The target is the sulphur oxidation protein SoxZ domain-containing protein from Alphaproteobacteria.

Target sequence: MSTPRIRLPESASEGEEIEIRTLLTHPMITGVSSDDPRDMLTRFEARMNGETVFAYDFANGSAANPTFIFFVRAAAPGEFSFTWTHEDGQSVSAEESVRIS

Starting nanobody, numbered sequentially along the chain: QVQLQESGGGLVQAGESLRLSCAASGGTSSFYLMGWFRQAPGKEREFVASINWRVGAIYAMDFVKGRFTISRDNSKNTLYLQMNSLKPEDTAVYYCAAQRNLRSVNTASYWQYWGQGTQVTVSS

Folding the sequences together gives this model.
């Protein structure tokens, strides 16, 4: 099981545009042209304060170790969650806080 | 009645820039996302970039990162795509689109509203 890596600022002003970087180490094996068993994520979702702000659906052409860089206008209370969902229904999550002033 | 109208396409030489505009009307307060897709001849429509209309989250695909910038003008309900350092591979019909519920940015079937498209042609 891989640990997500999340980069975002410790603090931000209300309405400030902040950059968020995410990485999950994952092989993304389709199983179509290899002997290795299929091992694919299906979705990445980012939430701020309970609201989805970004979501991406993976497909067979998706590269290993998916990385996302996106920008969000920060809003209080500044609670973030990030979820990668696997085809088998399991998920990996991370939570982060940004102090909003 | 939601309407999306693209403009700004045309013929340019490689290395030049274009700015696409999309004027939106008829219920834009219900949008979660706006974005750009493109379709080259013989290929499927592909996602280029999006902006979350509520919270301003921005994402662009790697093949355009650093070259294309998505933005909006809230006062006129207008979406822009600034396209710099254009390549022949960027030749396509570019579509403005909107989604009322955020399901994903990259799955075209989740986008409910589409413009008619504007042709961008980049000659070598």
């Amino acid at each position: 099981m891989s640990t997500p890596r999340i980069r975002l600022p410790e603090s931000a002003s209300e309405g400030e545009e902040i950059e968020i970087r995410t990485l999950l180490t994952h092989p993304m094996i389709t199983g179509v042209s290899s002997d290795d068993p299929r091992d694919m994520l299906t979705r990445f979702e980012a939430r701020m304060n309970g609201e989805t702000v970004f979501a991406y659906d993976f497909a067979n052409g998706s590269a290993a170790n998916p990385t996302f860089i996106f920008f969000v206008r920060a809003a209080a209370p500044g609670e973030f969650s990030f979820t990668w969902t696997h085809e088998d229904g399991q998920s990996v999550s991370a939570e982060e806080s940004v102090r909003i002033s | 009645q939601v309407q999306l109208q693209e403009s700004g396409g045309g013929l340019v030489q490689a290395g030049e820039s274009l700015r696409l505009s999309c004027a939106a009307s008829g219920g834009t307060s219900s949008f979660y996302l706006m974005g750009w897709f493109r379709q080259a001849p013989g290929k499927e429509r592909e996602f280029v970039a999006s902006i979350n209309w509520r919270v301003g989250a921005i994402y662009a695909m790697d093949f355009v990162k650093g070259r294309f910038t998505i933005s909006r003008d809230n006062s006129k309900n207008t979406l822009y795509l600034q396209m710099n350092s254009l390549k022949p591979e960027d030749t396509a019909v570019y579509y403005c689109a909107a989604q009322r519920n955020l399901r994903s940015v990259n799955t075209a079937s989740y986008w409910q509203y589409w413009g008619q498209g504007t042709q961008v042609t980049v000659s070598s």

Every structure and binding effect described here is computed, and none has been measured.

## Step 1: Y59I

Tyr59, in the binder's CDR2, rests against the target's Phe54, Tyr56, Phe68 and Phe70. Before Y59I goes on the order sheet, does it hurt binding?

Yes, predicted binding suffers greatly. Isoleucine still reaches Phe54 and Phe70 but loses Tyr56 and Phe68. A short, branched side chain probably cannot cover this aromatic patch as a flat ring does. The starting nanobody remains the working design.

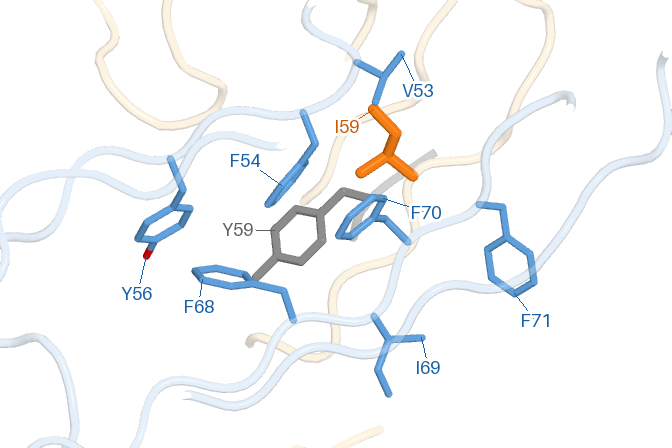
Y59I beside target Phe54, Tyr56, Phe68 and Phe70, with the old side chain gray, the new one orange and target residues blue. These views use one predicted model apiece and draw its polar contacts as dashes; a bond that most other predictions lack is treated as absent in the text.

## Step 2: R54G/V55L

In CDR2, Arg54 forms a salt bridge with target Glu51, while Val55 touches target Val53 and makes a backbone hydrogen bond with Arg73. Would R54G/V55L hurt how this binder sticks?

Yes, it is predicted to hurt. Gly54 has no lasting contact, Leu55 only grazes Arg73, and the binder's Asn52 and Ala57 lose their hold too. The loop seems to loosen, though neither replacement can be blamed alone.

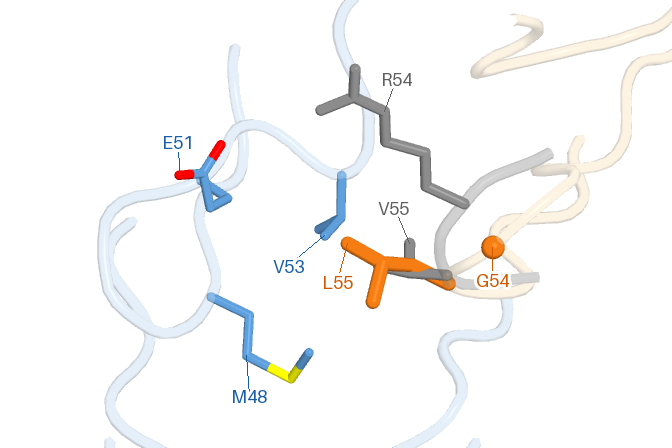
R54G/V55L near target Met48, Glu51 and Val53.

## Step 3: S104K

Ser104, in CDR3, lies against target Tyr56 and Asp57 and hydrogen-bonds to the latter. What is the expected binding outcome of S104K?

Probably much diminished binding. The variant finds no reliable placement on the target. Lysine might seem a natural partner for Asp57, but it is likely too long for the space serine occupies.

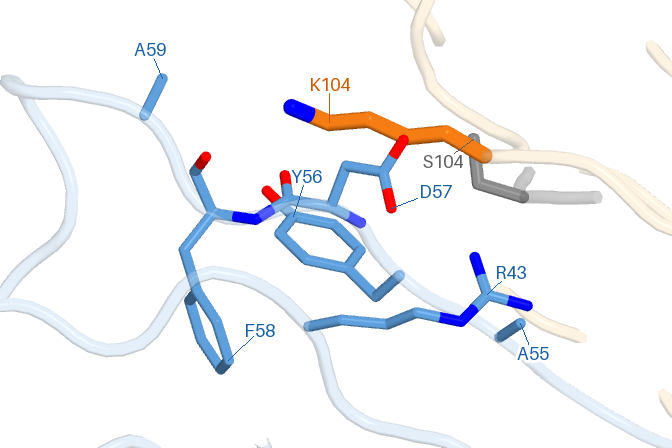
S104K, laid onto the working design's pose, near target Arg43, Tyr56 and Asp57.

## Step 4: Y32W/A57Y

Tyr32 in CDR1 just brushes target Glu51, and Ala57 in CDR2 sits against target Val53 and Val72. Is the Y32W/A57Y variant a weaker or stronger partner?

Far weaker, the prediction suggests, and no dependable bound arrangement emerges. Both replacements add bulk. Crowding where the small alanine meets the valines is plausible, but the tryptophan could also contribute.

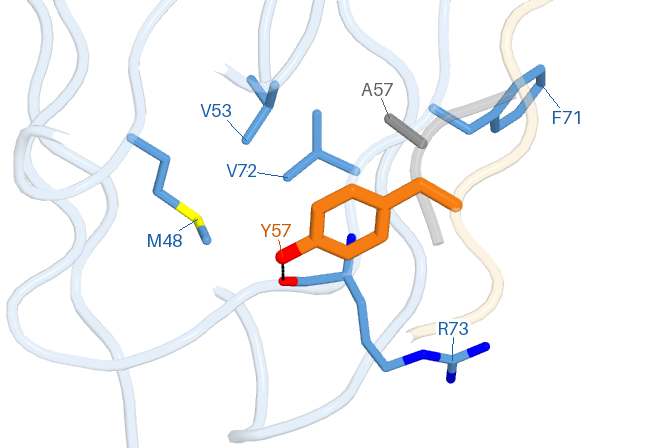
The A57Y replacement of Y32W/A57Y, near target Val53, Phe71, Val72 and Arg73.

## Step 5: A57F/L102T

Binder Ala57 touches target Val53 and Val72, and Leu102 in CDR3 lies along the target strand from Thr52 to Ala55. Claim: A57F/L102T and the working design should bind about equally. True or false?

False; the variant is predicted to bind far worse. Phe57 adds contacts with target Phe54, Phe70 and Phe71, yet binder Tyr59 loses Phe70. Thr102 touches only Thr52, hydrogen-bonding to its backbone. The new ring may compete with Tyr59 for room, although the two replacements' effects cannot be separated.

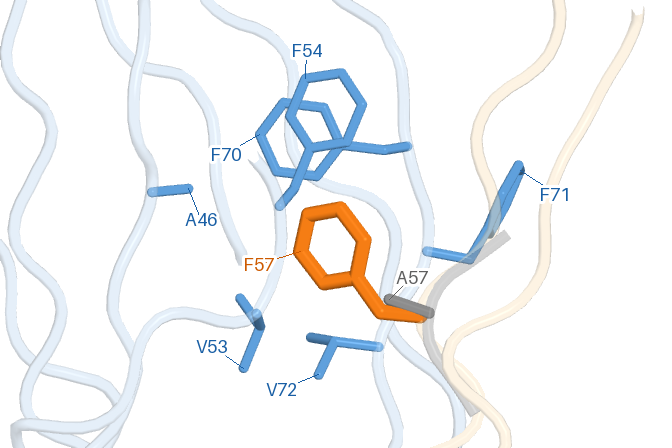
The A57F replacement of A57F/L102T, among target Val53, Phe54, Phe70, Phe71 and Val72.

## Step 6: S104Y

Binder Ser104 nestles against target Tyr56 and offers its hydroxyl to Asp57. Before S104Y is ordered, does it hurt binding?

Yes, modelled binding suffers badly, and the complex cannot be placed with any certainty. Tyrosine keeps a hydroxyl but carries it beyond a large ring. As with lysine, size is the likely problem.

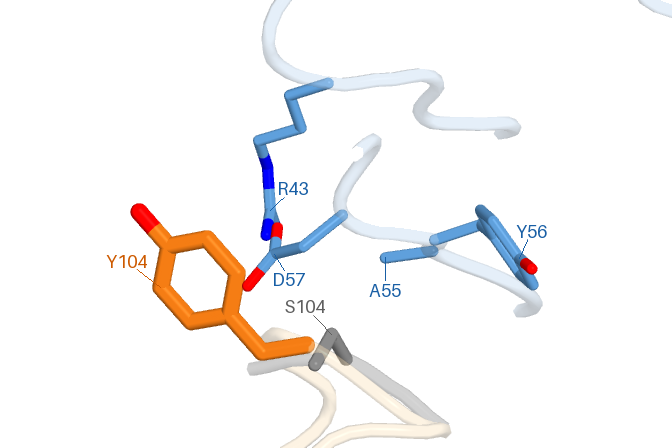
S104Y, laid onto the working design's pose, near target Arg43, Ala55, Tyr56 and Asp57.

## Step 7: V55T/R103D

Binder Val55 contacts target Val53 and the backbone of Arg73, while Arg103 in CDR3 hydrogen-bonds through its backbone to target Arg43. Would V55T/R103D hurt how the binder sticks?

No, there is likely no real effect on predicted binding. Asp103 forms a salt bridge with Arg43, binder Ser104 also bonds to Arg43, and Thr55 stays on Arg73. However, the binder's Asn52 and Ala57 lose their contacts. Gains in one loop may offset losses in the other, and the pair is not kept.

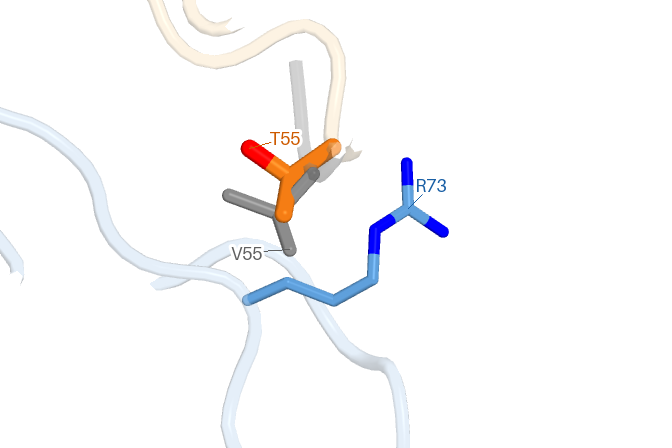
The V55T replacement of V55T/R103D beside target Arg73, with the earlier binder laid onto the new pose.

## Step 8: L102K

Binder Leu102 covers target Thr52, Val53, Phe54 and Ala55. What is the expected binding outcome of L102K?

Probably diminished binding. Lysine only skims target Arg43, Glu51 and Thr52, and the hydrogen bond to Arg43 passes from binder Arg103 to Ser104. The long, charged side chain seems to give up leucine's fit along the strand without gaining a firm bond in return.

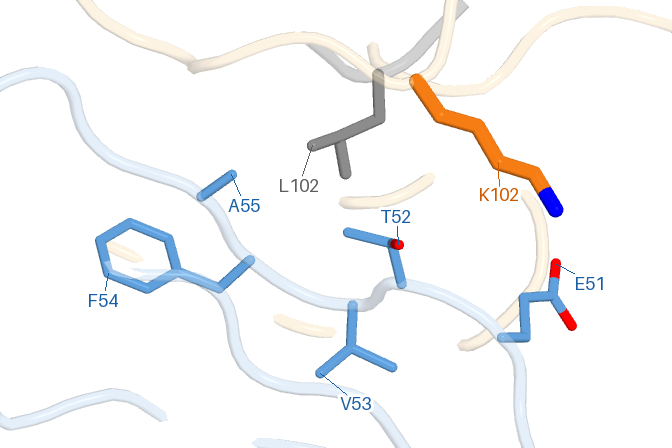
L102K along the target strand from Glu51 to Ala55.

## Step 9: I58M/N106E

Ile58 in CDR2 pairs backbone to backbone with target Phe71. Asn106 in CDR3 leans on target Tyr56 and hydrogen-bonds to the backbone of Asp57. Is I58M/N106E a weaker or stronger partner?

Much weaker, it appears from the model, which yields no trustworthy complex. Glutamate lacks asparagine's hydrogen-bond donor and would bring negative charge near Asp57. That is a reasonable suspect, but methionine's share is unknown.

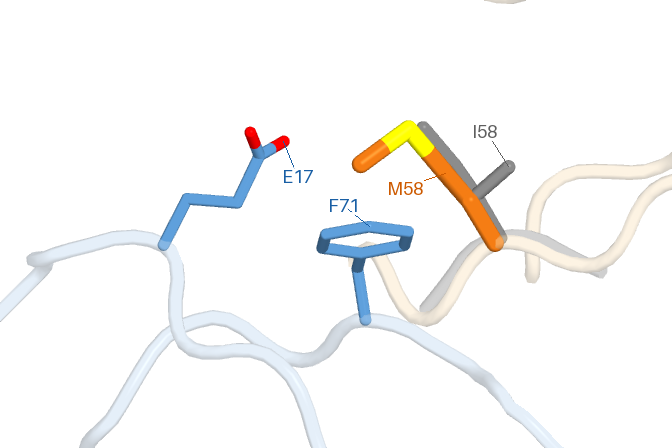
The I58M replacement of I58M/N106E, near target Glu17 and Phe71.

## Step 10: R54Y

Binder Arg54 pairs its positive charge with target Glu51. Claim: R54Y and the working design should bind about equally. True or false?

False; the variant is computed to bind worse. Tyrosine finds no steady partner, binder Asn52 loses its bond to the backbone of target Val53, and Leu102 slips off target Ala55. Together with step 2, this suggests that the salt bridge helps seat the loop in this design.

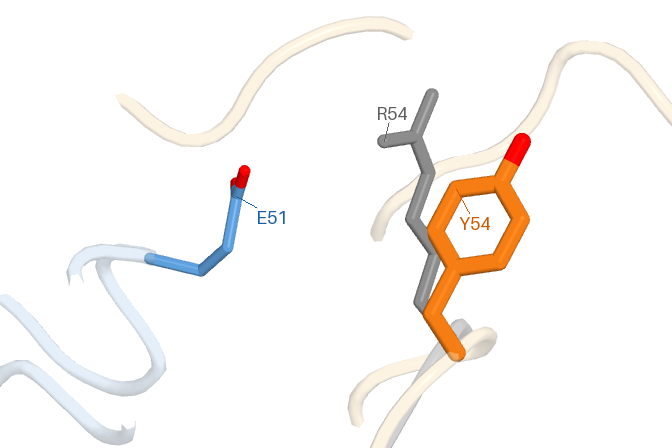
R54Y beside target Glu51.

## Step 11: N106T

Binder Asn106 touches target Tyr56 and bonds to the backbone of Asp57. Before N106T joins the order sheet, does it hurt binding?

Yes, predicted binding drops sharply, with no settled position on the target. Threonine is polar too, but shorter and branched near the backbone. The site probably depends on the reach and geometry of asparagine's amide.

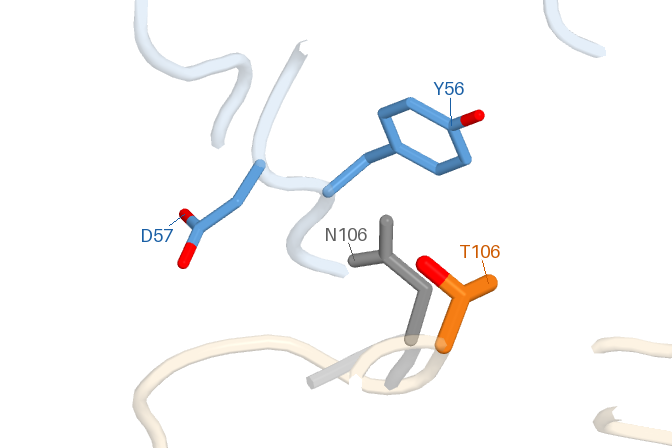
N106T beside target Tyr56 and Asp57.

## Step 12: Y59R

The ring of binder Tyr59 meets target Phe54, Tyr56, Phe68 and Phe70. Would Y59R hurt how the binder sticks?

Yes, it is predicted to hurt a great deal, and no convincing complex forms. Arginine can stack on aromatic rings, but here it would presumably bury a charge in a largely nonpolar patch while matching its shape poorly.

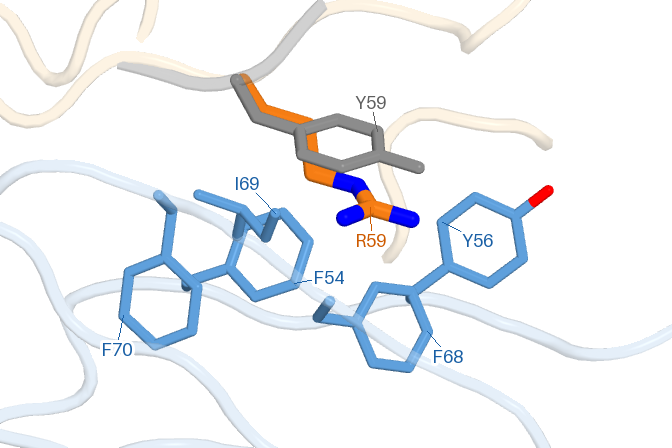
Y59R, laid onto the working design's pose, among target Phe54, Tyr56, Phe68 and Phe70.

## Step 13: Y59P/N106G

Binder Tyr59 covers the target's aromatic patch, and Asn106 holds target Tyr56 and the Asp57 backbone. What is the expected binding outcome of Y59P/N106G?

Probably greatly diminished binding. The model cannot place this variant reliably. Proline removes the aromatic ring and constrains the backbone, while glycine removes the amide side chain. Either loss might be enough.

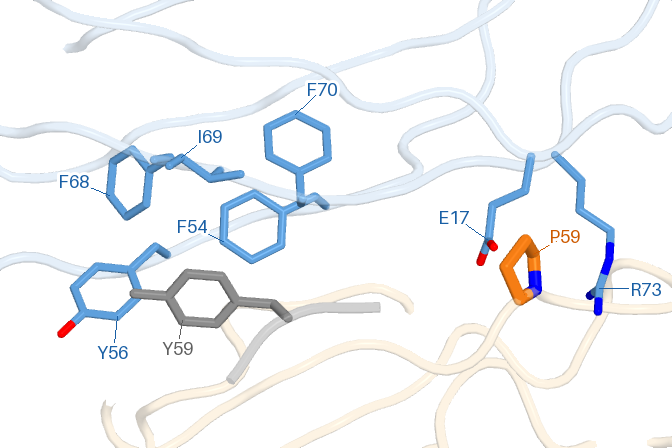
The Y59P replacement of Y59P/N106G, laid onto the working design's pose, near target Phe54, Tyr56, Phe68 and Phe70.

## Step 14: I58R

Binder Ile58 engages the target through a backbone hydrogen bond with Phe71. Is the I58R variant a weaker or stronger partner?

Stronger, by this prediction. Arginine keeps the backbone bond, lies against Phe71 and forms a salt bridge with target Glu17. Its long stem and charged tip appear to suit a ring with an acid nearby. I58R is carried into the working design.

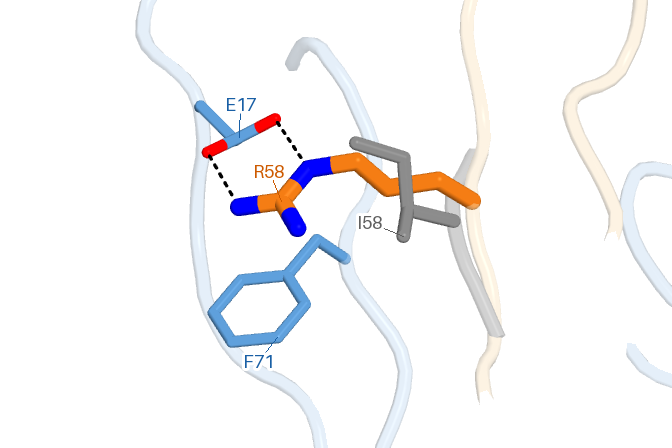
I58R beside target Glu17 and Phe71.

## Step 15: Y59F

In the updated working design, Tyr59 touches target Phe54, Tyr56, Phe68, Ile69 and Phe70. Claim: Y59F and the working design should bind about equally. True or false?

True, about equally in the model. Phenylalanine loses Ile69 but keeps all the aromatic partners, and binder Arg54 regains a salt bridge to target Glu51 that the working design lacks. Given the isoleucine and arginine results, the ring seems to matter and the hydroxyl much less. Tyr59 stays.

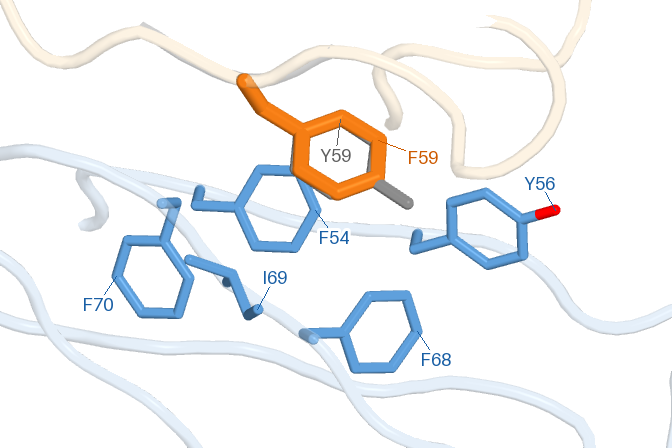
Y59F among target Phe54, Tyr56, Phe68, Ile69 and Phe70.

## Step 16: G56Y

Gly56, in the binder's CDR2, has no persistent contact with the target. Before G56Y is ordered, does it hurt binding?

No, it is actually predicted to help. The new tyrosine rests against target Arg73. Aromatic rings pair well with arginine's flat, charged end, so the gain probably comes from using surface that glycine left uncovered. G56Y joins I58R in the working design.

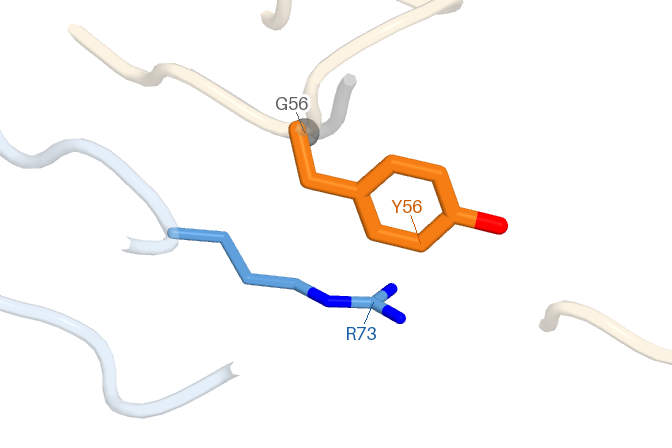
G56Y beside target Arg73.

## Step 17: R58M/S104Y

Binder Arg58 holds target Glu17 and Phe71, and Ser104 contacts target Tyr56 and Asp57. Would R58M/S104Y hurt how the binder sticks?

Yes, it is predicted to hurt severely, leaving no credible bound arrangement. Methionine cannot make the Glu17 salt bridge, but S104Y alone was very damaging in step 6 and may be sufficient explanation.

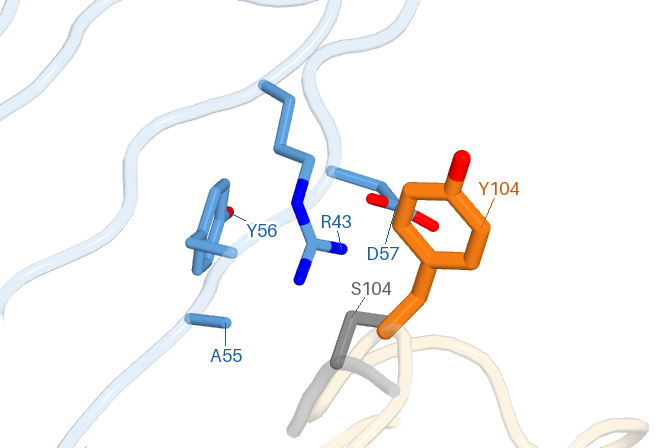
The S104Y replacement of R58M/S104Y, laid onto the working design's pose, near target Arg43, Tyr56 and Asp57.

## Step 18: S104H

Binder Ser104 still sits against target Tyr56 and bonds to Asp57. What is the expected binding outcome of S104H?

Probably far weaker binding. Histidine hydrogen-bonds to target Arg43 and Asp57 and touches Ala55 and Tyr56. Elsewhere, though, binder Tyr32 loses its bond to Glu51, Leu102 leaves Phe54, and Arg103 releases Arg43. The larger side chain seems to win its own contacts by displacing others.

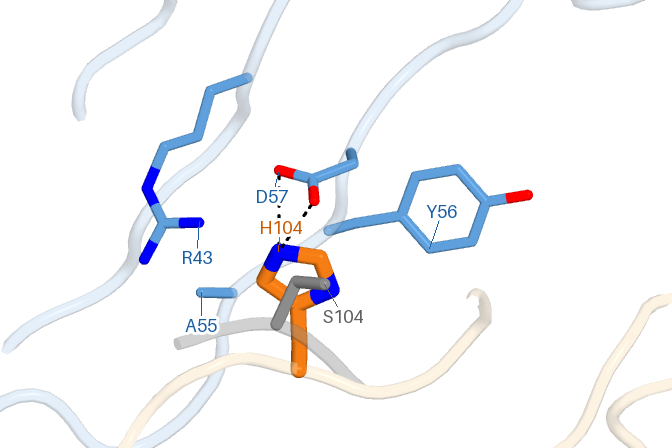
S104H among target Arg43, Ala55, Tyr56 and Asp57.

## Step 19: W53L/L102N

Trp53 in CDR2 makes no regular contact with the target, while binder Leu102 lies on target Thr52, Val53 and Phe54. Is W53L/L102N a weaker or stronger partner?

Stronger, it appears from the prediction. Leu53 also stays clear of the target, and Asn102 touches Thr52 and hydrogen-bonds to its backbone. Binder Ser104 takes over the Arg43 bond from Arg103, and Asn52 loses its bond to target Val53. Asparagine may suit the strand's edge, but Thr102 made the same bond in step 5, so the contacts do not fully explain the gain. Neither replacement can take sole credit, and both are kept.

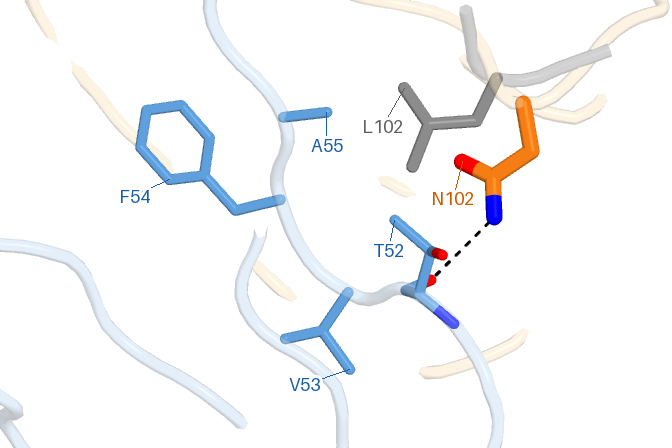
The L102N replacement of W53L/L102N, along target Thr52, Val53, Phe54 and Ala55.

## What the target asks of a binder

The best design overall carries W53L/G56Y/I58R/L102N. It is predicted to bind far better than the starting nanobody, with a confidently modelled interface.

Final sequence: QVQLQESGGGLVQAGESLRLSCAASGGTSSFYLMGWFRQAPGKEREFVASINLRVYARYAMDFVKGRFTISRDNSKNTLYLQMNSLKPEDTAVYYCAAQRNNRSVNTASYWQYWGQGTQVTVSS

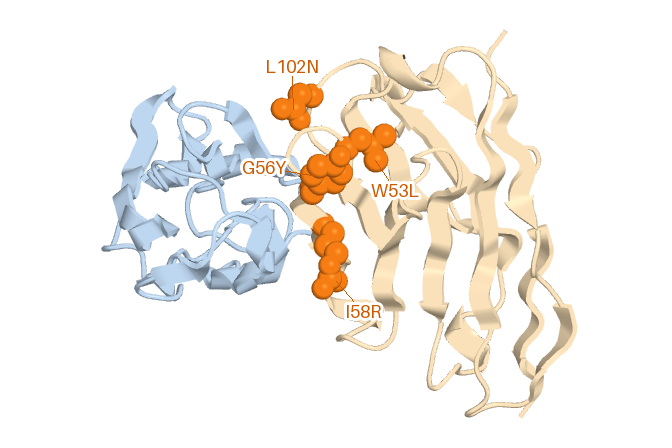
The whole final complex, with the target pale blue, the binder pale orange and side chains that differ from the start as orange spheres.

The predictions favor a binder that follows the target's strands, with backbone hydrogen bonds from positions 56, 58 and 105 to target Arg73, Phe71 and Ala55. In CDR2, they favor tyrosine or phenylalanine at 59 for the target's aromatic patch, arginine at 58 for Glu17 and Phe71, and tyrosine at 56 for Arg73. Alanine is the safest choice at 57, though larger rings were tried only in pairs. Arg54 is worth keeping, even though its salt bridge is absent from the final model.

In CDR3, they favor a small serine at 104 and asparagine at 106, which join Thr107 in bonding to target Asp57. Position 102 accommodates leucine or, alongside Leu53, asparagine.

The changes to avoid are bulk at 104, loss of the aromatic ring at 59, loss of the amide at 106, and lysine at 102. Overall, the predictions favor additions that reach unused target surface while leaving the neighbouring contacts in place.